User: The target is thiamine diphosphokinase from Acholeplasmataceae, possibly one domain of it: MKVVVFSNIVPDKVNSLVGIENDDFIIAVDGAFDSLIKQKVRVNLVVGDLDSISDTKLLKKYDVLKLNKEKDDTDTKVAIKEAYKRSKTVILVGGIQGRRIEHFLANINLLDEHNNLMIVDQNSKIYLLEKGKHMINKNGYVSFFAYEDKTIITLEGFKYPLKNYELTKHDSLCISNEVIRLYGEIEISMGRVLVIESKK
The starting minibinder is: GFKLSKFNEEEKKEVIKIYSLYKGEKYTEESINKIPNEELREDFLKIVKLYLPMVRHNLLYGSFDYEEQKKQEKLLKKIYKIAKE

Backbone model:
């Protein structure tokens, strides 16, 4: 069972982006409610200040966590906290593109607080990898960014392999790599790595 | 045993591509047909055990081409069934 949190701006054709299973728990943030209803996607909990929701009559049939407009945490952050009360496996859909780019940065910070969080939309898949060996699926472009100082990586099965390379925060060497085997393998011997997979 | 003839032409192309990616070198239908059947069967069992969970993970947690991933899942299930026969 996973929890899927839909950010205020929901991608088109959600069912062609993420698989929602019958026992999954679905959280809609603010205006995501309207979008998910239009797409006929199940909603279990609505989180936010709710001013942006069009169909307030329909909303009364749902569980709602109404938030004050004047609060310390974003609506998305509150929804992610609610998600982790229910499962260790959480996906944030959206929160990457939109007119308020500061929300993207806030959502990236959530990756630091929640090691299994994945942020996805139709063009990008973003997650944080800790020390260890990880397999990277063959998809589109894949980019690696040092999340902290003294990050050391080894890349095998990529177009541009590396061995015990010190990846720095100002380094752009690992942008737009590609898996060229059945999978790519990244070993992080020190530090942490932000991974961004991008649709070609 | 495991034989490419059990797949249609579209499936064969993808099975050959999967094997080539696993081995890290280009294969053709002709070159795969020269591999001893038991070795080929064992390799495809390993491929499915490794790759099917990865495809399923993408289907559940985000895929840039959902229909392609569904086709991959279906093909990997067929590969497994044939390899177990």
């Amino acid at each position: 069972m996973k929890v899927v949190v839909f950010s205020n701006i929901v991608p088109d054709k959600v069912n062609s982006l993420v698989g929602i299973e019958n026992d999954d728990f679905i959280i809609a943030v603010d205006g995501a409610f309207d979008s998910l209803i239009k797409q006929k996607v199940r909603v279990n909990l609505v989180v936010g200040d709710l001013d942006s929701i069009s169909d307030t009559k329909l909303l009364k049939k749902y569980d709602v966590l109404k938030l004050n407009k004047e609060k310390d945490d974003t609506d998305t952050k509150v929804a992610i906290k609610e998600a982790y009360k229910r499962s260790k496996t959480v996906i944030l859909v959206g929160g990457i593109q939109g007119r308020r780019i500061e929300h993207f940065l806030a959502n990236i910070n959530l990756l630091d607080e929640h090691n299994n969080l994945m942020i996805v939309d139709q063009n990008s898949k973003i997650y944080l990898l800790e020390k260890g060996k990880h397999m990277i699926n063959k998809n589109g472009y894949v980019s690696f960014f040092a999340y902290e100082d003294k990050t050391i990586i080894t890349l095998e099965g990529f177009k541009y392999p590396l061995k015990n390379y010190e990846l720095t925060k100002h380094d752009s060497l690992c942008i737009s790599n590609e898996v060229i085997r059945l999978y790519g393998e990244i070993e992080i011997s020190m530090g942490r790595v932000l991974v961004i997979e991008s649709k070609k | 045993g495991f034989k490419l003839s059990k797949f249609n032409e579209e499936e064969k192309k993808e099975v050959i591509k999967i094997y080539s990616l696993y081995k890290g070198e280009k294969y053709t239908e002709e070159s795969i047909n020269k591999i001893p059947n038991e070795e080929l069967r064992e390799d495809f069992l390993k491929i499915v055990k490794l790759y099917l969970p990865m495809v399923r993970h993408n289907l559940l947690y985000g895929s840039f081409d959902y229909e392609e991933q569904k086709k991959q899942e279906k093909l990997l299930k067929k590969i497994y069934k044939i390899a177990k026969e």
Where do they meet?

Model: Binder helices 1 and 3 lie against target M135, N137 and R181 to Y183. The binder's following loop and its flanks reach target S16 to G19, I91, K125 and E197 to K199. All structures and binding effects here are computed, not measured.

User: Each round builds on the best design so far. Binder L59 and S63 make backbone hydrogen bonds with target G19 and L17. True or false: L59Y with S63I would boost affinity.

Model: False; predicted affinity goes down. I63 keeps its bond, but Y59 only grazes G19, so that lost link may matter.

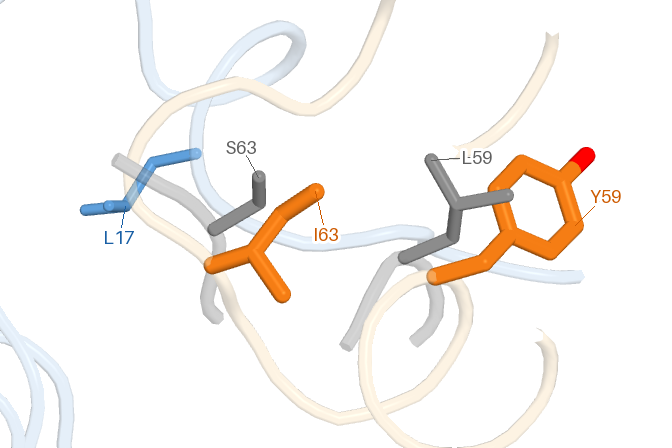
S63I and L59Y near target L17, with old side chains gray, new ones orange and target residues blue. The close-ups each come from a single predicted structure, whose polar contacts are dashed; the text follows the consensus of the predictions, so the two can differ.

User: Binder L21 touches target K138, R181 and L182, while F64 lies against Q122 to K125, N139 and E197 to K199. Does L21H with F64H reduce binding?

Model: Yes, predicted binding falls. H21 stops packing against target L182, and H64 loses Q122 and K125. Histidine probably covers these surfaces less well.

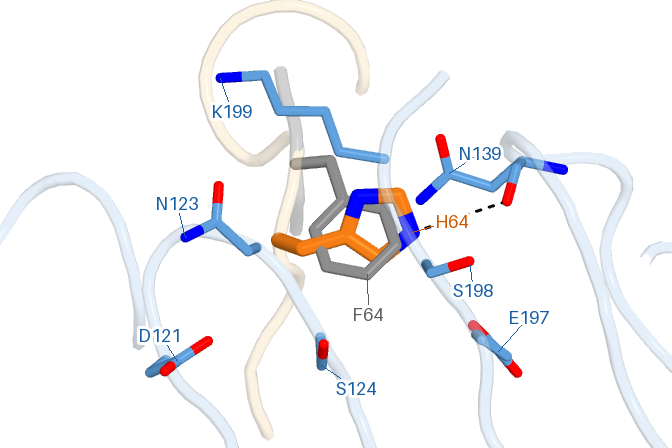
F64H beside target N123, S124, N139 and E197 to K199.

User: Binder M54 contacts target M135, N137 and Y183, and Y61 contacts K2, T89, I91 and M118. Should M54N with Y61K be considered a gain-of-binding variant?

Model: No, it loses binding in the model. N54 gives up target Y183, and K61 gives up K2, T89 and I91. Their hydrogen bonds apparently cannot replace nonpolar packing.

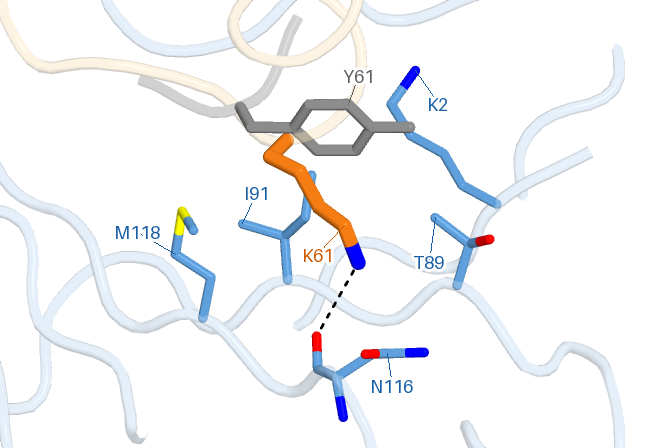
Y61K with target T89, I91, N116 and M118.

User: Binder G62 hydrogen-bonds to target K125 through its backbone. True or false: G62Y with M54W, on the M135 patch, would boost affinity.

Model: False; computed affinity drops. Y62 gains packing around target I91 and V120 but loses that bond, and W54 loses Y183. The rings may be too bulky.

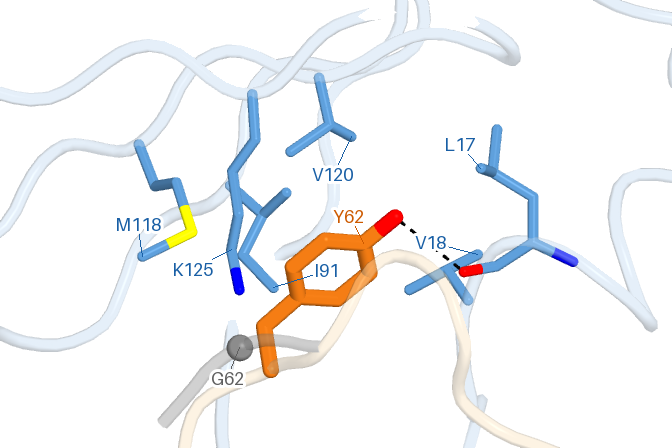
G62Y among target L17, V18, I91, V120 and K125.

User: Binder L21 makes backbone hydrogen bonds to target R181 and L182, while V55 has no steady contact. Does L21F with V55Y reduce binding?

Model: Yes, predicted binding falls sharply. F21 loses both bonds and packs only against target R181, while Y55 makes no lasting contact. Either ring might disturb how the helices sit.

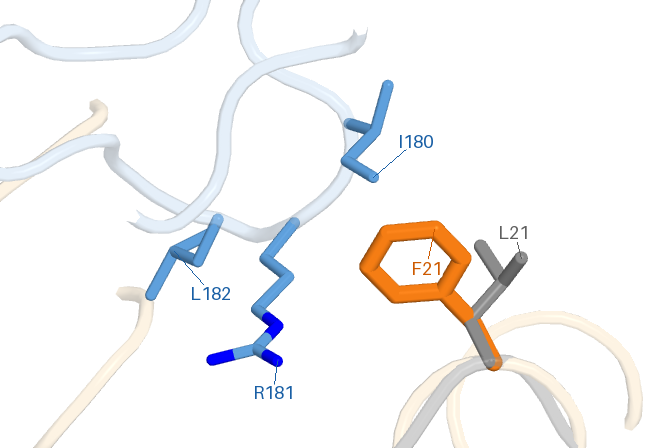
L21F beside target I180, R181 and L182.

User: Binder K23 brushes target R181, and F64 lies by N139 and S198. Is K23N with F64Y a gain-of-binding variant?

Model: No, predicted binding is about neutral, so neither substitution is kept. Y64 hydrogen-bonds to the backbone of target N139 and S198, but lost bonds at binder M54 and L59 may offset that.

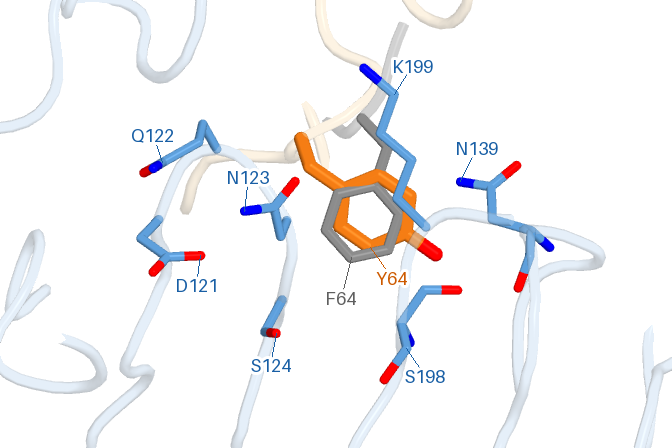
F64Y with target N123, S124, N139 and S198.

User: Binder Y66 rests on target S16, and G62 bonds to K125. True or false: G62M with Y66Q would boost affinity.

Model: False; modelled affinity stays about level, and neither is kept. M62 packs against target L17, V120 and K125, and Q66 hydrogen-bonds to S16 and L17. Losing the K125 bond may help cancel these gains.

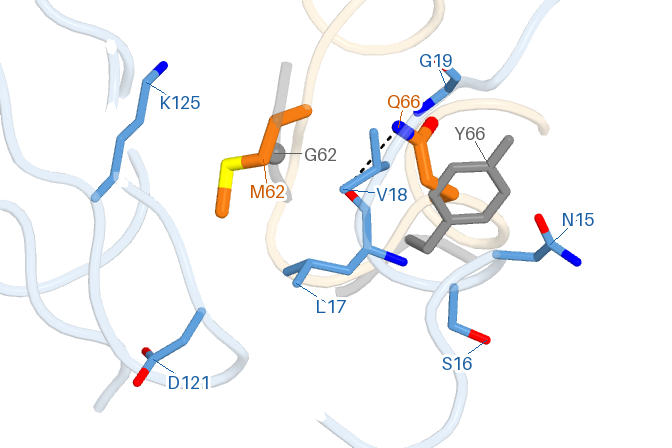
Y66Q and G62M near target S16, L17 and K125.

User: Binder Y22 contacts target R181 and L182, and N58 hydrogen-bonds to K125 and N137. Does Y22W with N58D reduce binding?

Model: No, it increases predicted binding, and both substitutions carry forward. W22 keeps the same contacts. D58 forms a salt bridge with target K125 and hydrogen-bonds to N137 and N139. The charge pairing is a plausible cause, though W22 may contribute.

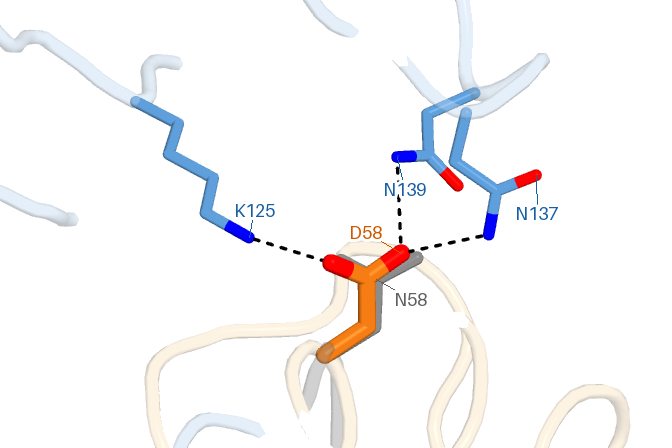
N58D with target K125, N137 and N139.

User: Binder L21 still packs against target K138, R181 and L182, and L50 now skims M135 and Y183. Is L21S with L50M a gain-of-binding variant?

Model: No, it is predicted to lose binding. M50 packs against both neighbors, but S21 stops packing against target K138 and R181. Serine is probably too short.

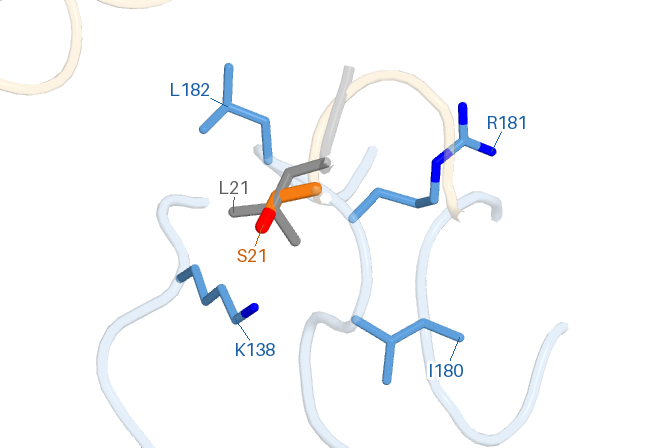
L21S beside target K138, R181 and L182.

User: Binder V55 now grazes target N137, and G62 still bonds to K125. True or false: V55S with G62Y would boost affinity.

Model: False; predicted affinity goes down steeply. The binder shifts, S55 has no steady contact, and the Y62 backbone bonds to target N139 instead. Tyrosine may crowd the loop, or valine may support the fold.

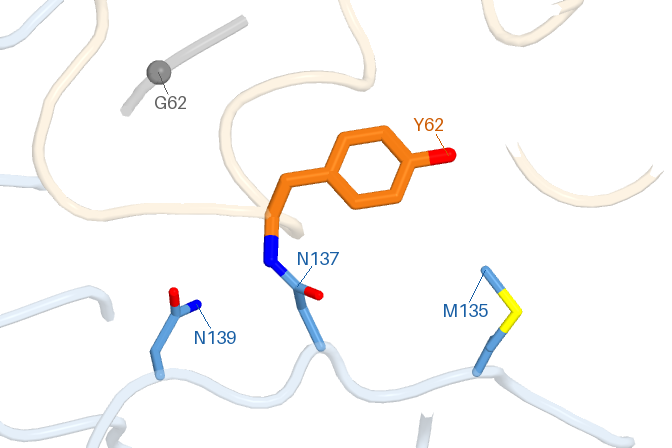
G62Y near target M135, N137 and N139.

User: Binder D58 links target K125, N137 and N139, and F64 reaches N139 and E197 to K199. Does D58E with F64P reduce binding?

Model: Yes, computed binding weakens. E58 keeps the salt bridge but loses both hydrogen bonds and nears the negative target E197. P64 loses much of the ring's packing. Either could be responsible.

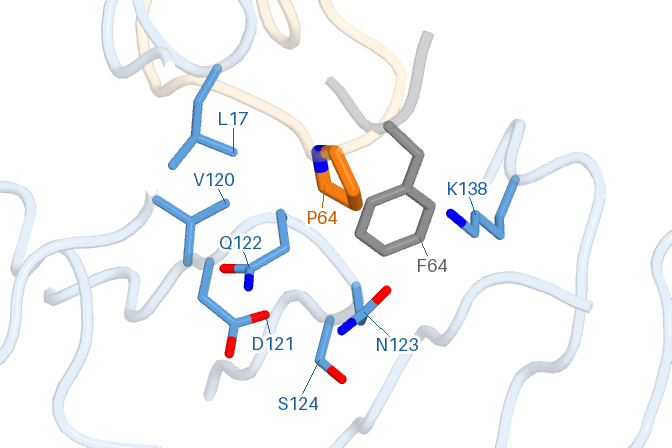
F64P with target D121 to S124.

User: Binder I18 packs against target L182, and Y61 against K2, T89 and I91. Is I18A with Y61H a gain-of-binding variant?

Model: No, modelled binding declines. A18 hardly reaches target L182, and H61 keeps only I91. Smaller side chains likely leave these surfaces underfilled.

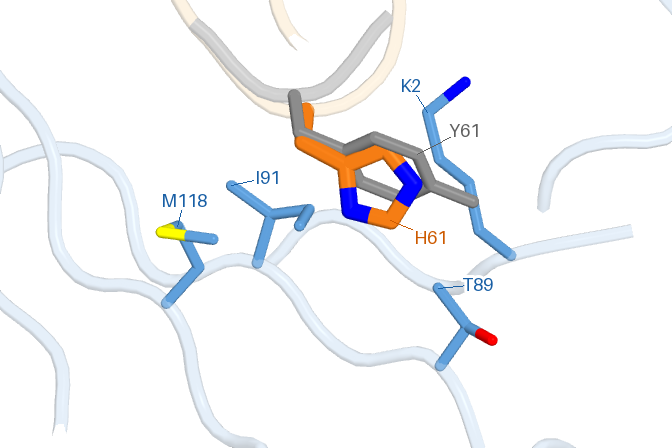
Y61H with target K2, T89, I91 and M118.

User: Binder L60 touches target E21, and binder L21 sits against target K138, R181 and L182. True or false: L21R with L60F would boost affinity.

Model: False; predicted affinity stays about level, so neither is kept. R21 retains leucine's contacts and adds hydrogen bonds, its long stem perhaps mimicking leucine. F60 adds target K2 and T89. The contacts do not explain why nothing improves.

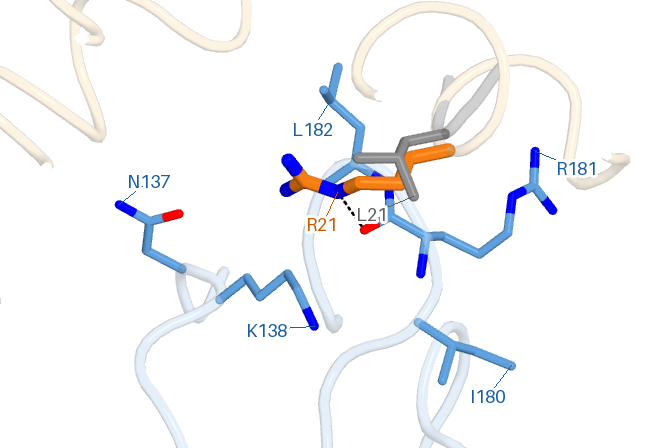
L21R beside target K138, R181 and L182.

User: Binder G24 brushes target R181, and M54 covers M135 to N137 and Y183. Does G24S with M54N reduce binding?

Model: Yes, predicted binding drops greatly. The model cannot place the binder reliably, so its contacts are unknown. Asparagine may suit this largely nonpolar patch poorly, though serine could also strain the binder's loop.

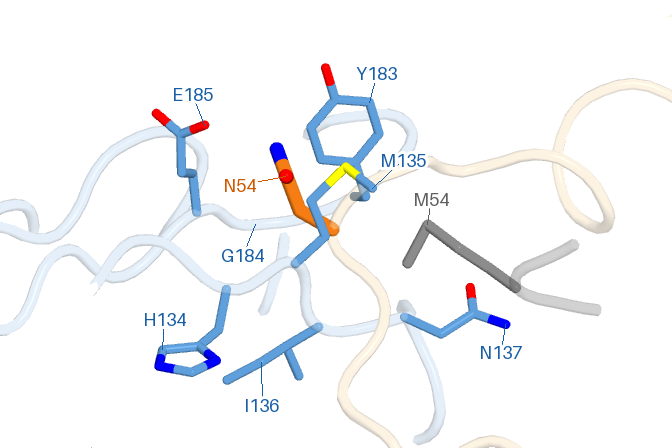
M54N overlaid on the earlier pose, near target M135, N137 and Y183.

User: Binder S63 shares a backbone bond with target L17, and F64 spans Q122 to K125. Is S63P with F64W a gain-of-binding variant?

Model: No, it loses binding in the prediction. W64 keeps most packing and bonds to the target D121 backbone, but P63 loses the L17 bond. Proline's missing backbone NH may be why.

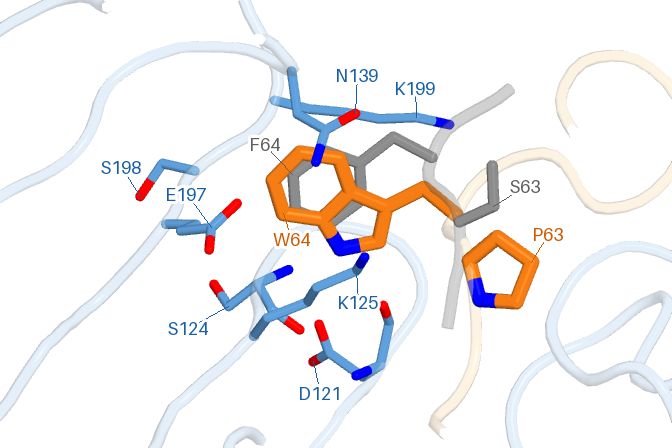
F64W and S63P near target D121, S124, K125 and N139.

User: Binder M54 covers target M135 to N137 and Y183, and Q69 hydrogen-bonds to N139. True or false: M54I with Q69A would boost affinity.

Model: True, predicted affinity goes up, and both are kept. I54 holds target M135, N137 and Y183, while A69 has no steady contact. Isoleucine may fit more snugly, or alanine may steady its helix, but the contacts do not settle it.

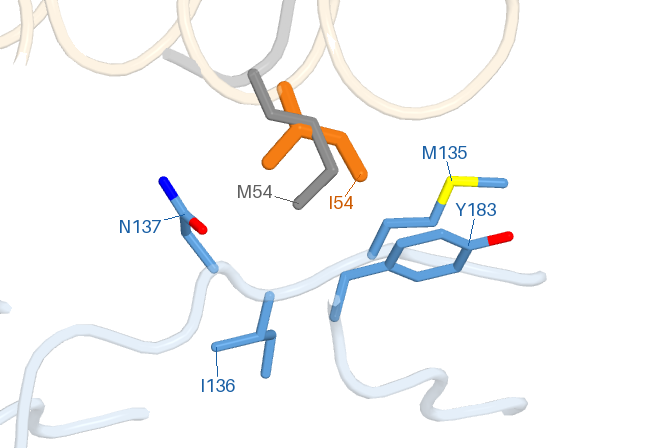
M54I with target M135, I136, N137 and Y183.

User: Which design is best overall?

Model: The one carrying Y22W, M54I, N58D and Q69A, which has a confidently modelled interface and is predicted to bind far better than the start: GFKLSKFNEEEKKEVIKIYSLWKGEKYTEESINKIPNEELREDFLKIVKLYLPIVRHDLLYGSFDYEEAKKQEKLLKKIYKIAKE

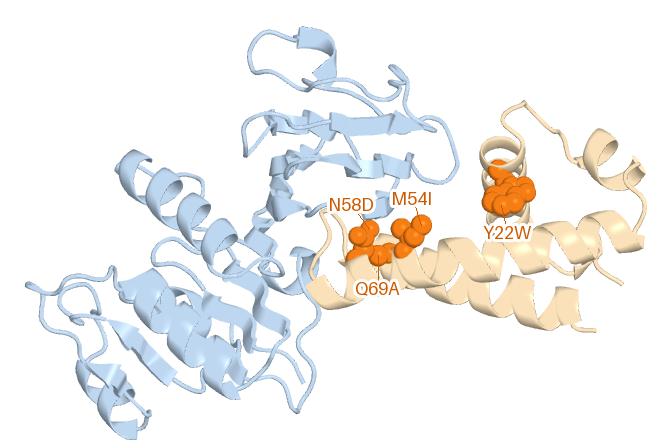
The final complex, target pale blue and binder pale orange, with changed side chains as orange spheres.

User: What does this target want from a binder?

Model: Substitutions came in pairs, so individual preferences are inferred. The predictions favor aspartate at binder 58, facing target K125, N137 and N139, and a medium nonpolar residue such as isoleucine at 54, against M135 and Y183. Around target R181 and L182, they favor isoleucine at binder 18, leucine or arginine at 21, and tryptophan at 22. They also favor tyrosine at binder 61 over target I91, phenylalanine or tyrosine at 64 beside E197 to K199, and backbone bonds from binder 62 and 63 to target K125 and L17.

On the binder, they disfavor serine or rings at 21, asparagine or tryptophan at 54, glutamate at 58, lysine or histidine at 61, tyrosine at 62, and proline at 63 or 64. Both variants replacing binder V55 fare far worse in the model, so valine is the safer choice despite its scant contact with the target.